# Substitutions in an antibody Fv against a plant cysteine proteinase inhibitor

Target, a cysteine proteinase inhibitor from Mesangiospermae: MVGGWKKIKDVKNNKEVQQLGKFSVEEYNQRKVGGDAGGSIVFSEVVEAKRQVVSGLKYLLKVVVEENEIADTFDAVVVVKPWMRSKELVAFAPSTK

Starting Fv, numbered sequentially along each chain: VH: EVQLVESGGGLVQPGGSLRLSCAASGFDFEVYFMHWVRQAPGKGLEWVAYIYPVAGSTSYADSVKGRFTISADTSKNTAYLQMNSLRAEDTAVYYCARNISPFTRRAYMDYWGQGTLVTVSS VL: DIQMTQSPSSLSASVGDRVTITCRASQSISKRLAWYQQKPGKAPKLLIYSATNLQSGVPSRFSGSGSGTDFTLTISSLQPEDFATYYCQQSYTNPATFGQGTKVEIK

A model of the two together, with the target as the first chain:
Amino acid sequence: MVGGWKKIKDVKNNKEVQQLGKFSVEEYNQRKVGGDAGGSIVFSEVVEAKRQVVSGLKYLLKVVVEENEIADTFDAVVVVKPWMRSKELVAFAPSTK
Amino acid sequence: EVQLVESGGGLVQPGGSLRLSCAASGFDFEVYFMHWVRQAPGKGLEWVAYIYPVAGSTSYADSVKGRFTISADTSKNTAYLQMNSLRAEDTAVYYCARNISPFTRRAYMDYWGQGTLVTVSS
Amino acid sequence: DIQMTQSPSSLSASVGDRVTITCRASQSISKRLAWYQQKPGKAPKLLIYSATNLQSGVPSRFSGSGSGTDFTLTISSLQPEDFATYYCQQSYTNPATFGQGTKVEIK
């Protein structure tokens, strides 16, 4: 059973959330085909984050990136299971707003 | 196995309302863009709307904007299309469809439901 | 909105024939194009995405080509189960738009 999404305050200064955003971009860049970006994108910052308790911690991150020096925003979903020391990117797509 | 099942179609008078449901199973519903696509009898395909459930993001075709509302209930793995102020030209088979990947918003629809018929007639 | 124009609107062919269907976009859409097959009373089935990528479970006799504005779906040796209507669809911008369809009929 999933709980509700809870907004994370002060995302800009949250090192853990910013590291998850960076992880999401690095994982996305490892993909060869199937992504929306034409080439590699560069992580800038996470500007909004929500967290949900599932079998672990599920994060919805609004990630600002650069592609060819143009800023864009993506929605990333990362699942963290601390007892397994694991992180998994489960979704990464351009934001529609 | 991925399944999408539409329901809620029927006969309705012009100006009426109807709510369609798309029950999803076999995949992580909240991270896939979900689409409604319609097909008038004997005609081609027309995209209607999408929702990205995890983010709550939506988009609509101009022909339905302001009359139709797409929504999702992630606890039930179900997308909905609320159709208000229905017109004769809304008569169609309505399909729900899943986007091919949680890593793109590009509308490549790999799984479709069987469709549900909406008839708007006096 | 991006207009998608298919050619021909219909064709008749025999089992074993090579069939070619074309799709033209009103502006460049890069490779952001899908092809679908639809049989009467059934939902569309995805054949090709990103102009050239064969969807899982689709026979290798189907292939797609093109970039920019001109795209082609080819069936190298038509089988009895391939008689259907085929649609192209651009995924470059919202709203997603479809071609008017090409009906492939048995001769």

Nothing was measured; all structures and effects on binding were predicted by a model.

1. Heavy-chain Y52F/F103S had far lower predicted affinity than the starting design, which remained the reference. Heavy-chain Phe103 had rested against target Arg31, Leu89, Val90, Ala91 and Phe92, while heavy-chain Tyr52 had only grazed target Asp75, Ala91 and Ala93. The mutant could not be placed reliably, so its contacts were unknown. Small, polar serine was probably a poor replacement for a ring on a largely nonpolar patch.

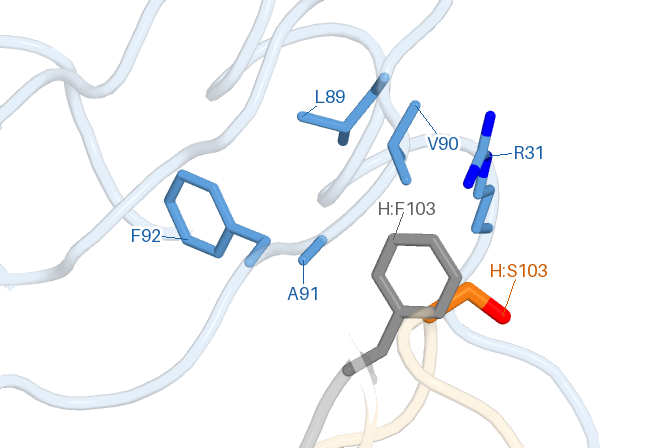
Heavy-chain F103S, with the old side chain in gray, the new one in orange, and target Arg31 and Leu89 to Phe92 in blue. The close-ups each come from a single predicted structure, whose polar contacts are dashed; the text follows the consensus of the predictions, so the two can differ.

2. Following heavy-chain F103Y/T104H, predicted binding was greatly reduced, and the reference stood. Heavy-chain Tyr103 hydrogen-bonded to target Arg31 and the Leu89 backbone but lost the packing against Phe92. Heavy-chain His104 only brushed target Asp36, to which threonine had hydrogen-bonded. The new polar contacts apparently did not repay these losses, though either substitution could have been responsible.

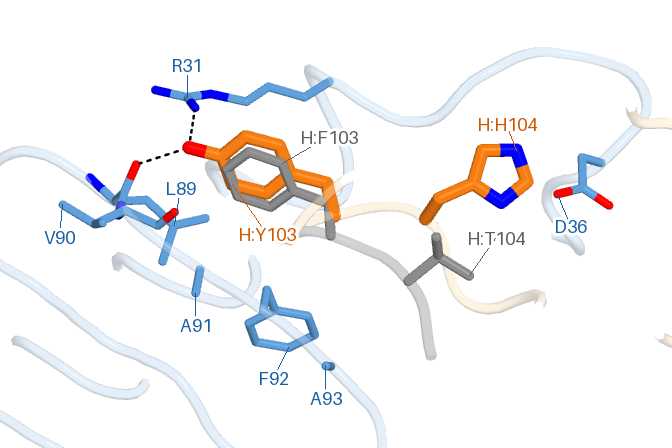
Heavy-chain F103Y/T104H beside target Arg31, Asp36 and Leu89 to Ala93.

3. Once heavy-chain Y52R/P102L was made, the Fv was predicted to grip far more loosely than the reference, and the pair was dropped. Heavy-chain Pro102 had lain against target Ala91 and shared a backbone-to-backbone hydrogen bond with target Phe92. No dependable model of the mutant complex emerged. Proline restricts the backbone and may have held CDR-H3 in shape, although the added arginine charge could also have hurt.

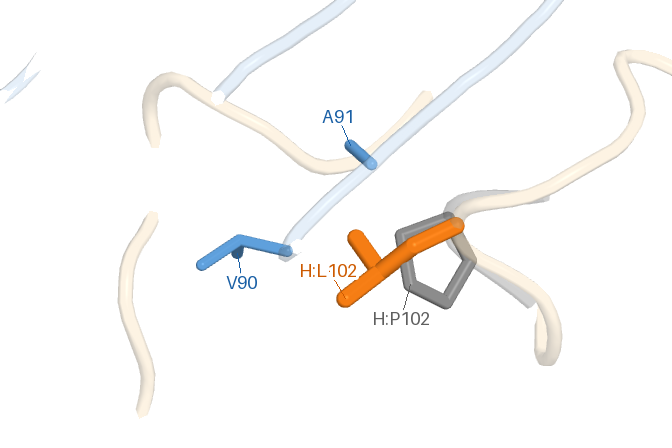
Heavy-chain P102L beside target Val90 and Ala91.

4. Heavy-chain F33Y/P102M bound much worse in the prediction and was discarded. Heavy-chain Phe33 had made only glancing contact with target Ala93 and Thr96, and the mutant's placement was too uncertain to interpret. Loss of the proline, shared with the previous mutant, was the likelier cause.

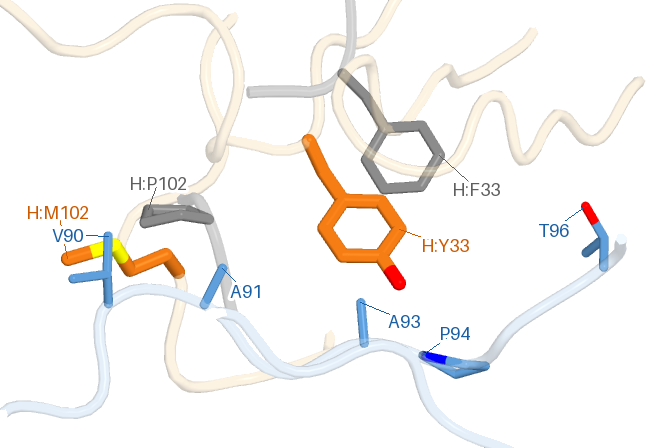
Heavy-chain F33Y/P102M beside target Val90, Ala91, Ala93, Pro94 and Thr96.

5. For heavy-chain A55T/T104N, the computed verdict was stabilizing for binding, and this mutant became the reference. In CDR-H2, Ala55 had scarcely reached target Asp75, whereas the larger threonine packed against both Asp75 and Leu60. Heavy-chain Asn104 gave up the hydrogen bond to target Asp36 and grazed Val33. Heavy-chain Arg105 gained a salt bridge to target Glu67, while heavy-chain Asp28 lost one to target Lys58. Better filling of the space beside Asp75 plausibly contributed.

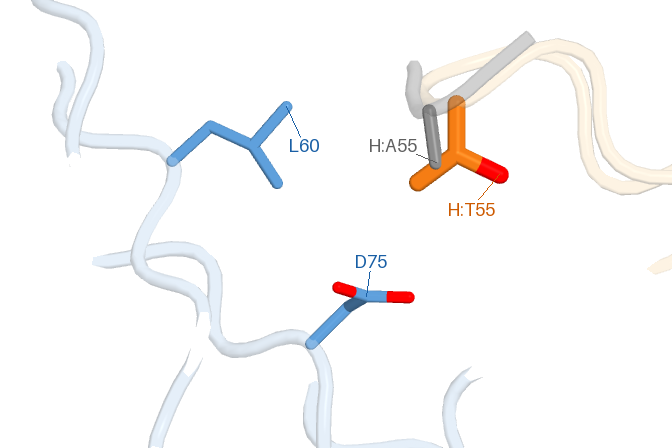
Heavy-chain A55T beside target Leu60 and Asp75.

6. Heavy-chain T55A with light-chain K31S had lower modelled affinity than the reference, which was retained. Heavy-chain Ala55 lost target Leu60 and again hardly met Asp75, although heavy-chain Glu30 gained a hydrogen bond to target Trp5. Light-chain position 31 made no consistent contact with either side chain. This supported a role for the threonine without excluding an indirect light-chain effect.

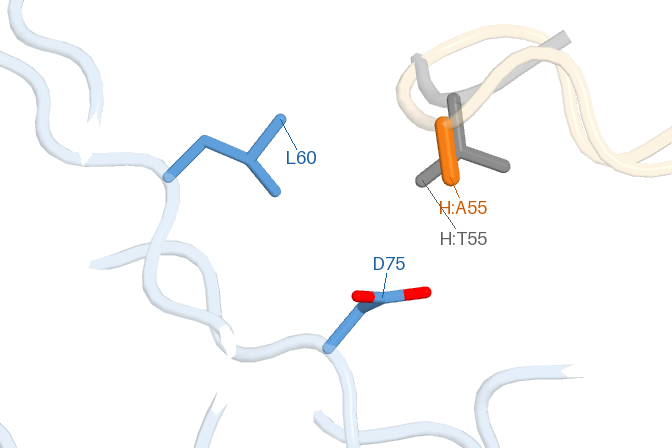
Heavy-chain T55A beside target Leu60 and Asp75.

7. Following heavy-chain Y52W/N104T, predicted binding was enhanced, and both substitutions entered the reference. Heavy-chain Tyr52 had packed against target Ala93; tryptophan covered Asp75 as well, suggesting that its broader ring suited this strand surface. The restored heavy-chain Thr104 lightly touched target Phe92 and Ala93 instead of Val33. Heavy-chain Phe103 regained its packing with target Phe92, while heavy-chain Arg105 lost the bridge to target Glu67.

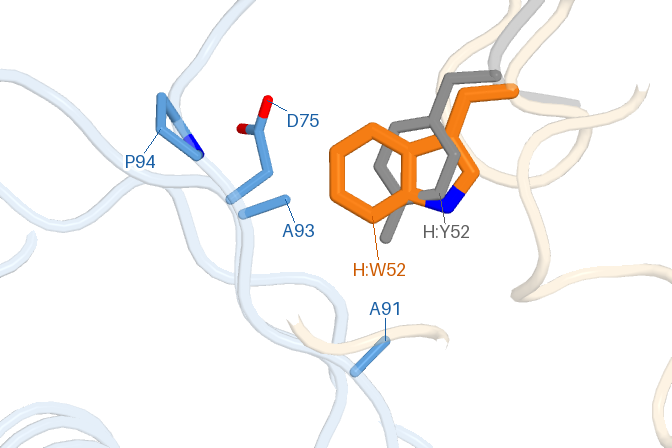
Heavy-chain Y52W beside target Asp75, Ala91, Ala93 and Pro94.

8. With heavy-chain F33I/T55Y in place, the expected grip was far looser, so the reference was kept. Heavy-chain Tyr55 reached beyond target Asp75 to Leu60 and Val77 and hydrogen-bonded to the Asp75 backbone. However, heavy-chain Ile33 lost the ring's contact with target Ala93, and heavy-chain Ser57 lost its hydrogen bond to target Thr96. Those losses, or the cost of accommodating tyrosine, may have outweighed the added contact.

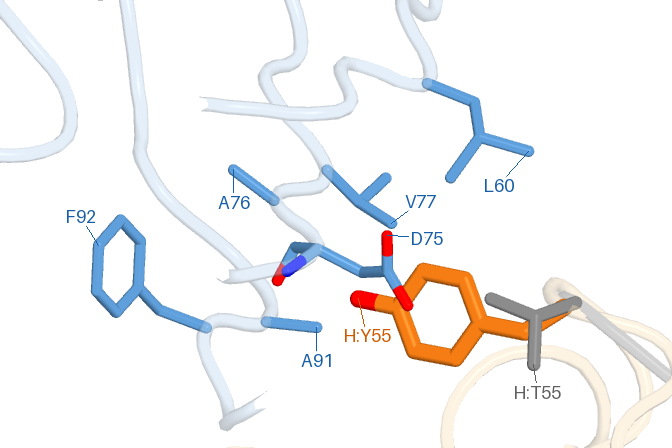
Heavy-chain T55Y beside target Leu60, Asp75 to Val77, Ala91 and Phe92.

9. Heavy-chain V31W/F103Y came out as a much worse predicted binder and was not carried forward. Heavy-chain Val31 had sat against target Val77 and Ala91, but tryptophan lay against Lys58 and Val90 instead. Heavy-chain Tyr103 repeated its earlier hydrogen bonds and reached target Tyr28, yet again lost Phe92. Heavy-chain Val54 and Thr55 also lost their packing against target Trp5 and Asp75, respectively, suggesting that the extra bulk disturbed the neighboring fit.

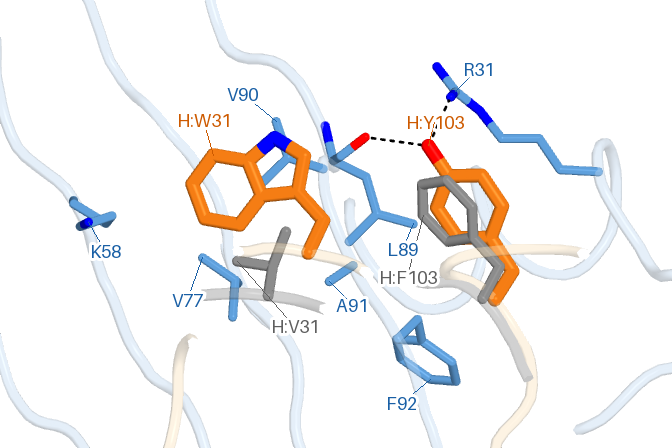
Heavy-chain V31W/F103Y beside target Arg31, Lys58, Val77 and Leu89 to Phe92.

10. Heavy-chain E30H/F103L was computed to be strongly destabilizing for binding, leaving the reference unchanged. Heavy-chain Glu30 had formed a salt bridge to target Lys58 and a hydrogen bond to Trp5. Histidine, usually uncharged, hydrogen-bonded to that lysine and leaned against the tryptophan. Heavy-chain Leu103 kept most of the ring's partners but missed target Val90, and heavy-chain Val54 lost target Trp5. Both weaker charge pairing and thinner packing could have mattered.

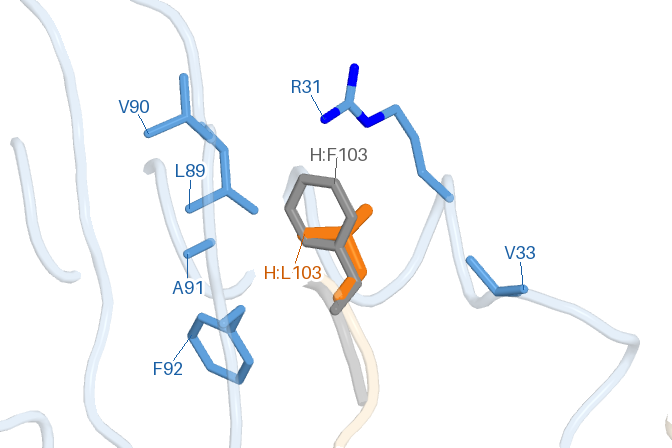
Heavy-chain F103L beside target Arg31, Val33 and Leu89 to Phe92.

11. The predicted affinity of heavy-chain D28E/T104I was lower than that of the reference, and neither substitution was kept. The longer heavy-chain Glu28 formed a salt bridge with target Lys58, which aspartate had only skimmed in this reference. Heavy-chain Ile104 exchanged faint contacts with target Phe92 and Ala93 for one with Asp36. The contacts did not explain the decline.

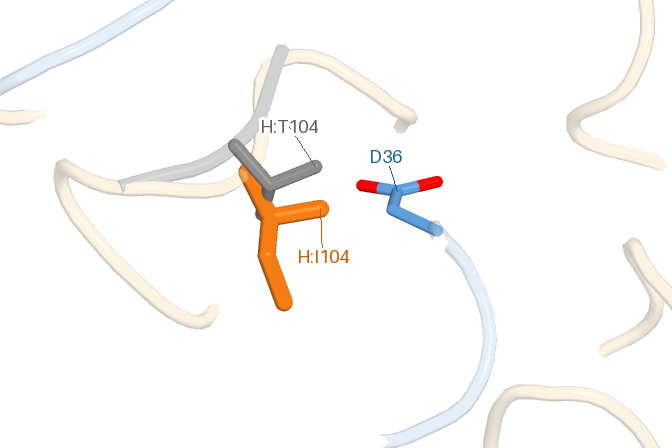
Heavy-chain T104I beside target Asp36.

12. After heavy-chain F33Y/W52Y, modelled binding was reduced, and the reference held. Heavy-chain Phe33 and Trp52 had both packed against target Ala93, with the tryptophan also covering Asp75. Both tyrosines made only marginal contact, so simply being aromatic seemed insufficient at this pair of positions.

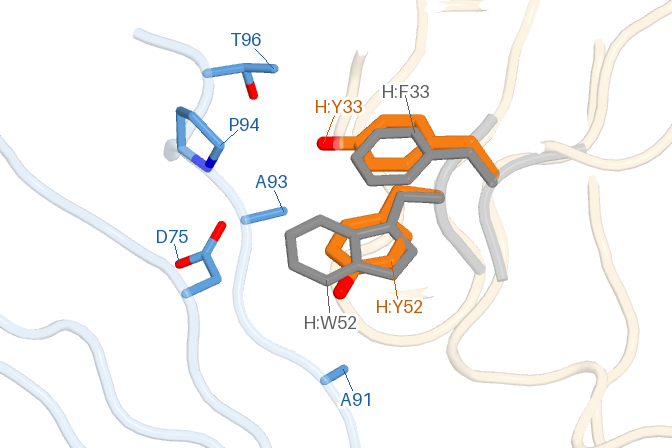
Heavy-chain F33Y/W52Y beside target Asp75, Ala91, Ala93, Pro94 and Thr96.

13. Once heavy-chain V31I/N99G was made, the Fv was predicted to grip more tightly, and it became the reference. Heavy-chain Ile31 kept target Val77 and Ala91 and added Val90, consistent with a modest nonpolar extension filling spare room. Heavy-chain position 99 had no persistent target contact before or after, though glycine may have let CDR-H3 settle differently. Heavy-chain Arg105 gained a hydrogen bond to the target Pro94 backbone, while heavy-chain Ser57 lost its bond to target Thr96. Neither substitution could be credited alone.

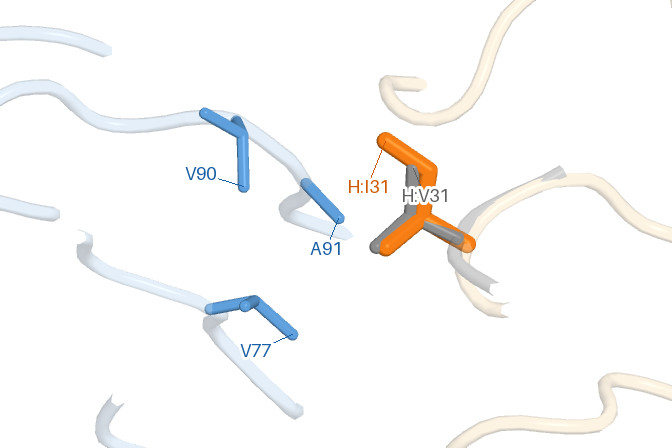
Heavy-chain V31I beside target Val77, Val90 and Ala91.

14. Heavy-chain T55D/F103V bound far worse in the model and was set aside. Heavy-chain Asp55 gained a backbone hydrogen bond to target Lys97 but put a negative charge against target Asp75, where threonine had been neutral. Heavy-chain Val103 retained only target Ala91. The Fv shifted: heavy-chain Ser57 engaged target Thr96, but heavy-chain Ile31, Val54 and Arg105 lost contacts with target Val77, Trp5 and Asp36, respectively. Repulsion and an undersized anchor were both plausible causes.

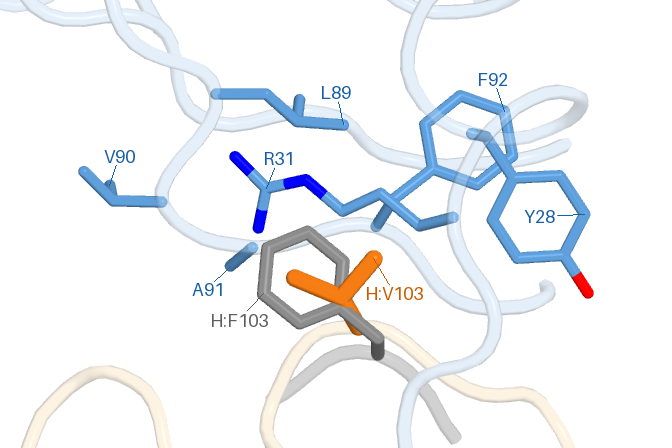
Heavy-chain F103V beside target Tyr28, Arg31 and Leu89 to Phe92.

15. For heavy-chain P102I/F103W, the prediction was a large destabilization of binding, and the reference stayed. Heavy-chain Ile102 moved from target Ala91 to Arg31 and Leu89, losing the backbone bond with Phe92. Heavy-chain Trp103 retained only target Arg31. In the altered binding position, heavy-chain Ile31 lost target Ala91, and heavy-chain Thr104 and Arg105 lost hydrogen bonds to target Asp36. The bulkier loop apparently no longer fitted along the strand.

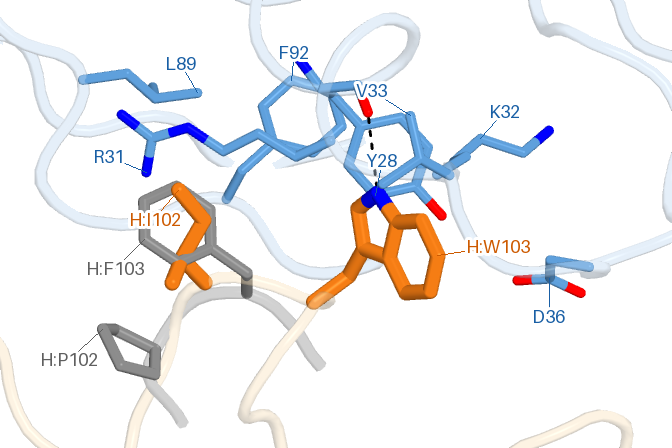
Heavy-chain P102I/F103W beside target residues including Tyr28, Arg31, Asp36, Leu89 and Phe92.

The best design was mutant 13, which carried heavy-chain V31I/Y52W/A55T/N99G and was predicted to bind far better than the start, with a confidently modelled interface.

Its sequence: VH: EVQLVESGGGLVQPGGSLRLSCAASGFDFEIYFMHWVRQAPGKGLEWVAYIWPVTGSTSYADSVKGRFTISADTSKNTAYLQMNSLRAEDTAVYYCARGISPFTRRAYMDYWGQGTLVTVSS VL: DIQMTQSPSSLSASVGDRVTITCRASQSISKRLAWYQQKPGKAPKLLIYSATNLQSGVPSRFSGSGSGTDFTLTISSLQPEDFATYYCQQSYTNPATFGQGTKVEIK

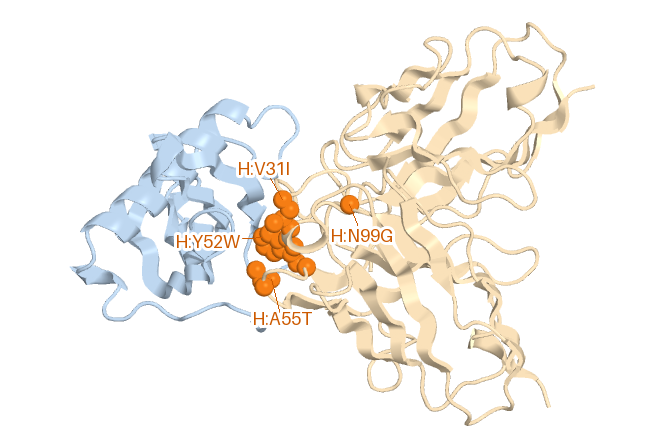
The final complex, with the target in pale blue, the Fv in pale orange and side chains that differ from the start as orange spheres.

The predictions favored an interface anchored by heavy-chain Pro102 and Phe103 on the target strand from Leu89 to Phe92, with the ring also meeting helical Arg31. Every mutant that replaced either fared far worse, although each carried a second substitution. Around this anchor, the favored heavy-chain side chains were a medium-sized aliphatic Ile31 against target Val77, Val90 and Ala91; aromatic Phe33 and Trp52 over target Ala93; nonpolar Val54 against target Trp5, Leu60 and Val77; and small, neutral Thr55 beside target Asp75. Any benefit from heavy-chain Gly99 was probably indirect.

Complementary charges completed the modelled site. Heavy-chain Asp28 and Glu30 paired with target Lys58. Target Asp36 formed a salt bridge with heavy-chain Arg106 and hydrogen bonds with heavy-chain Thr104 and Arg105 and light-chain Arg32, while heavy-chain Arg105 also lay along the target's tail from Pro94 to Lys97.

Overall, the predictions favored closer packing from CDR-H1 and CDR-H2 around an intact proline and phenylalanine pair. They went against mutants with bulky rings at heavy-chain 31 or 55, an acid facing target Asp75, or no negative charge at heavy-chain 30, even when new hydrogen bonds appeared.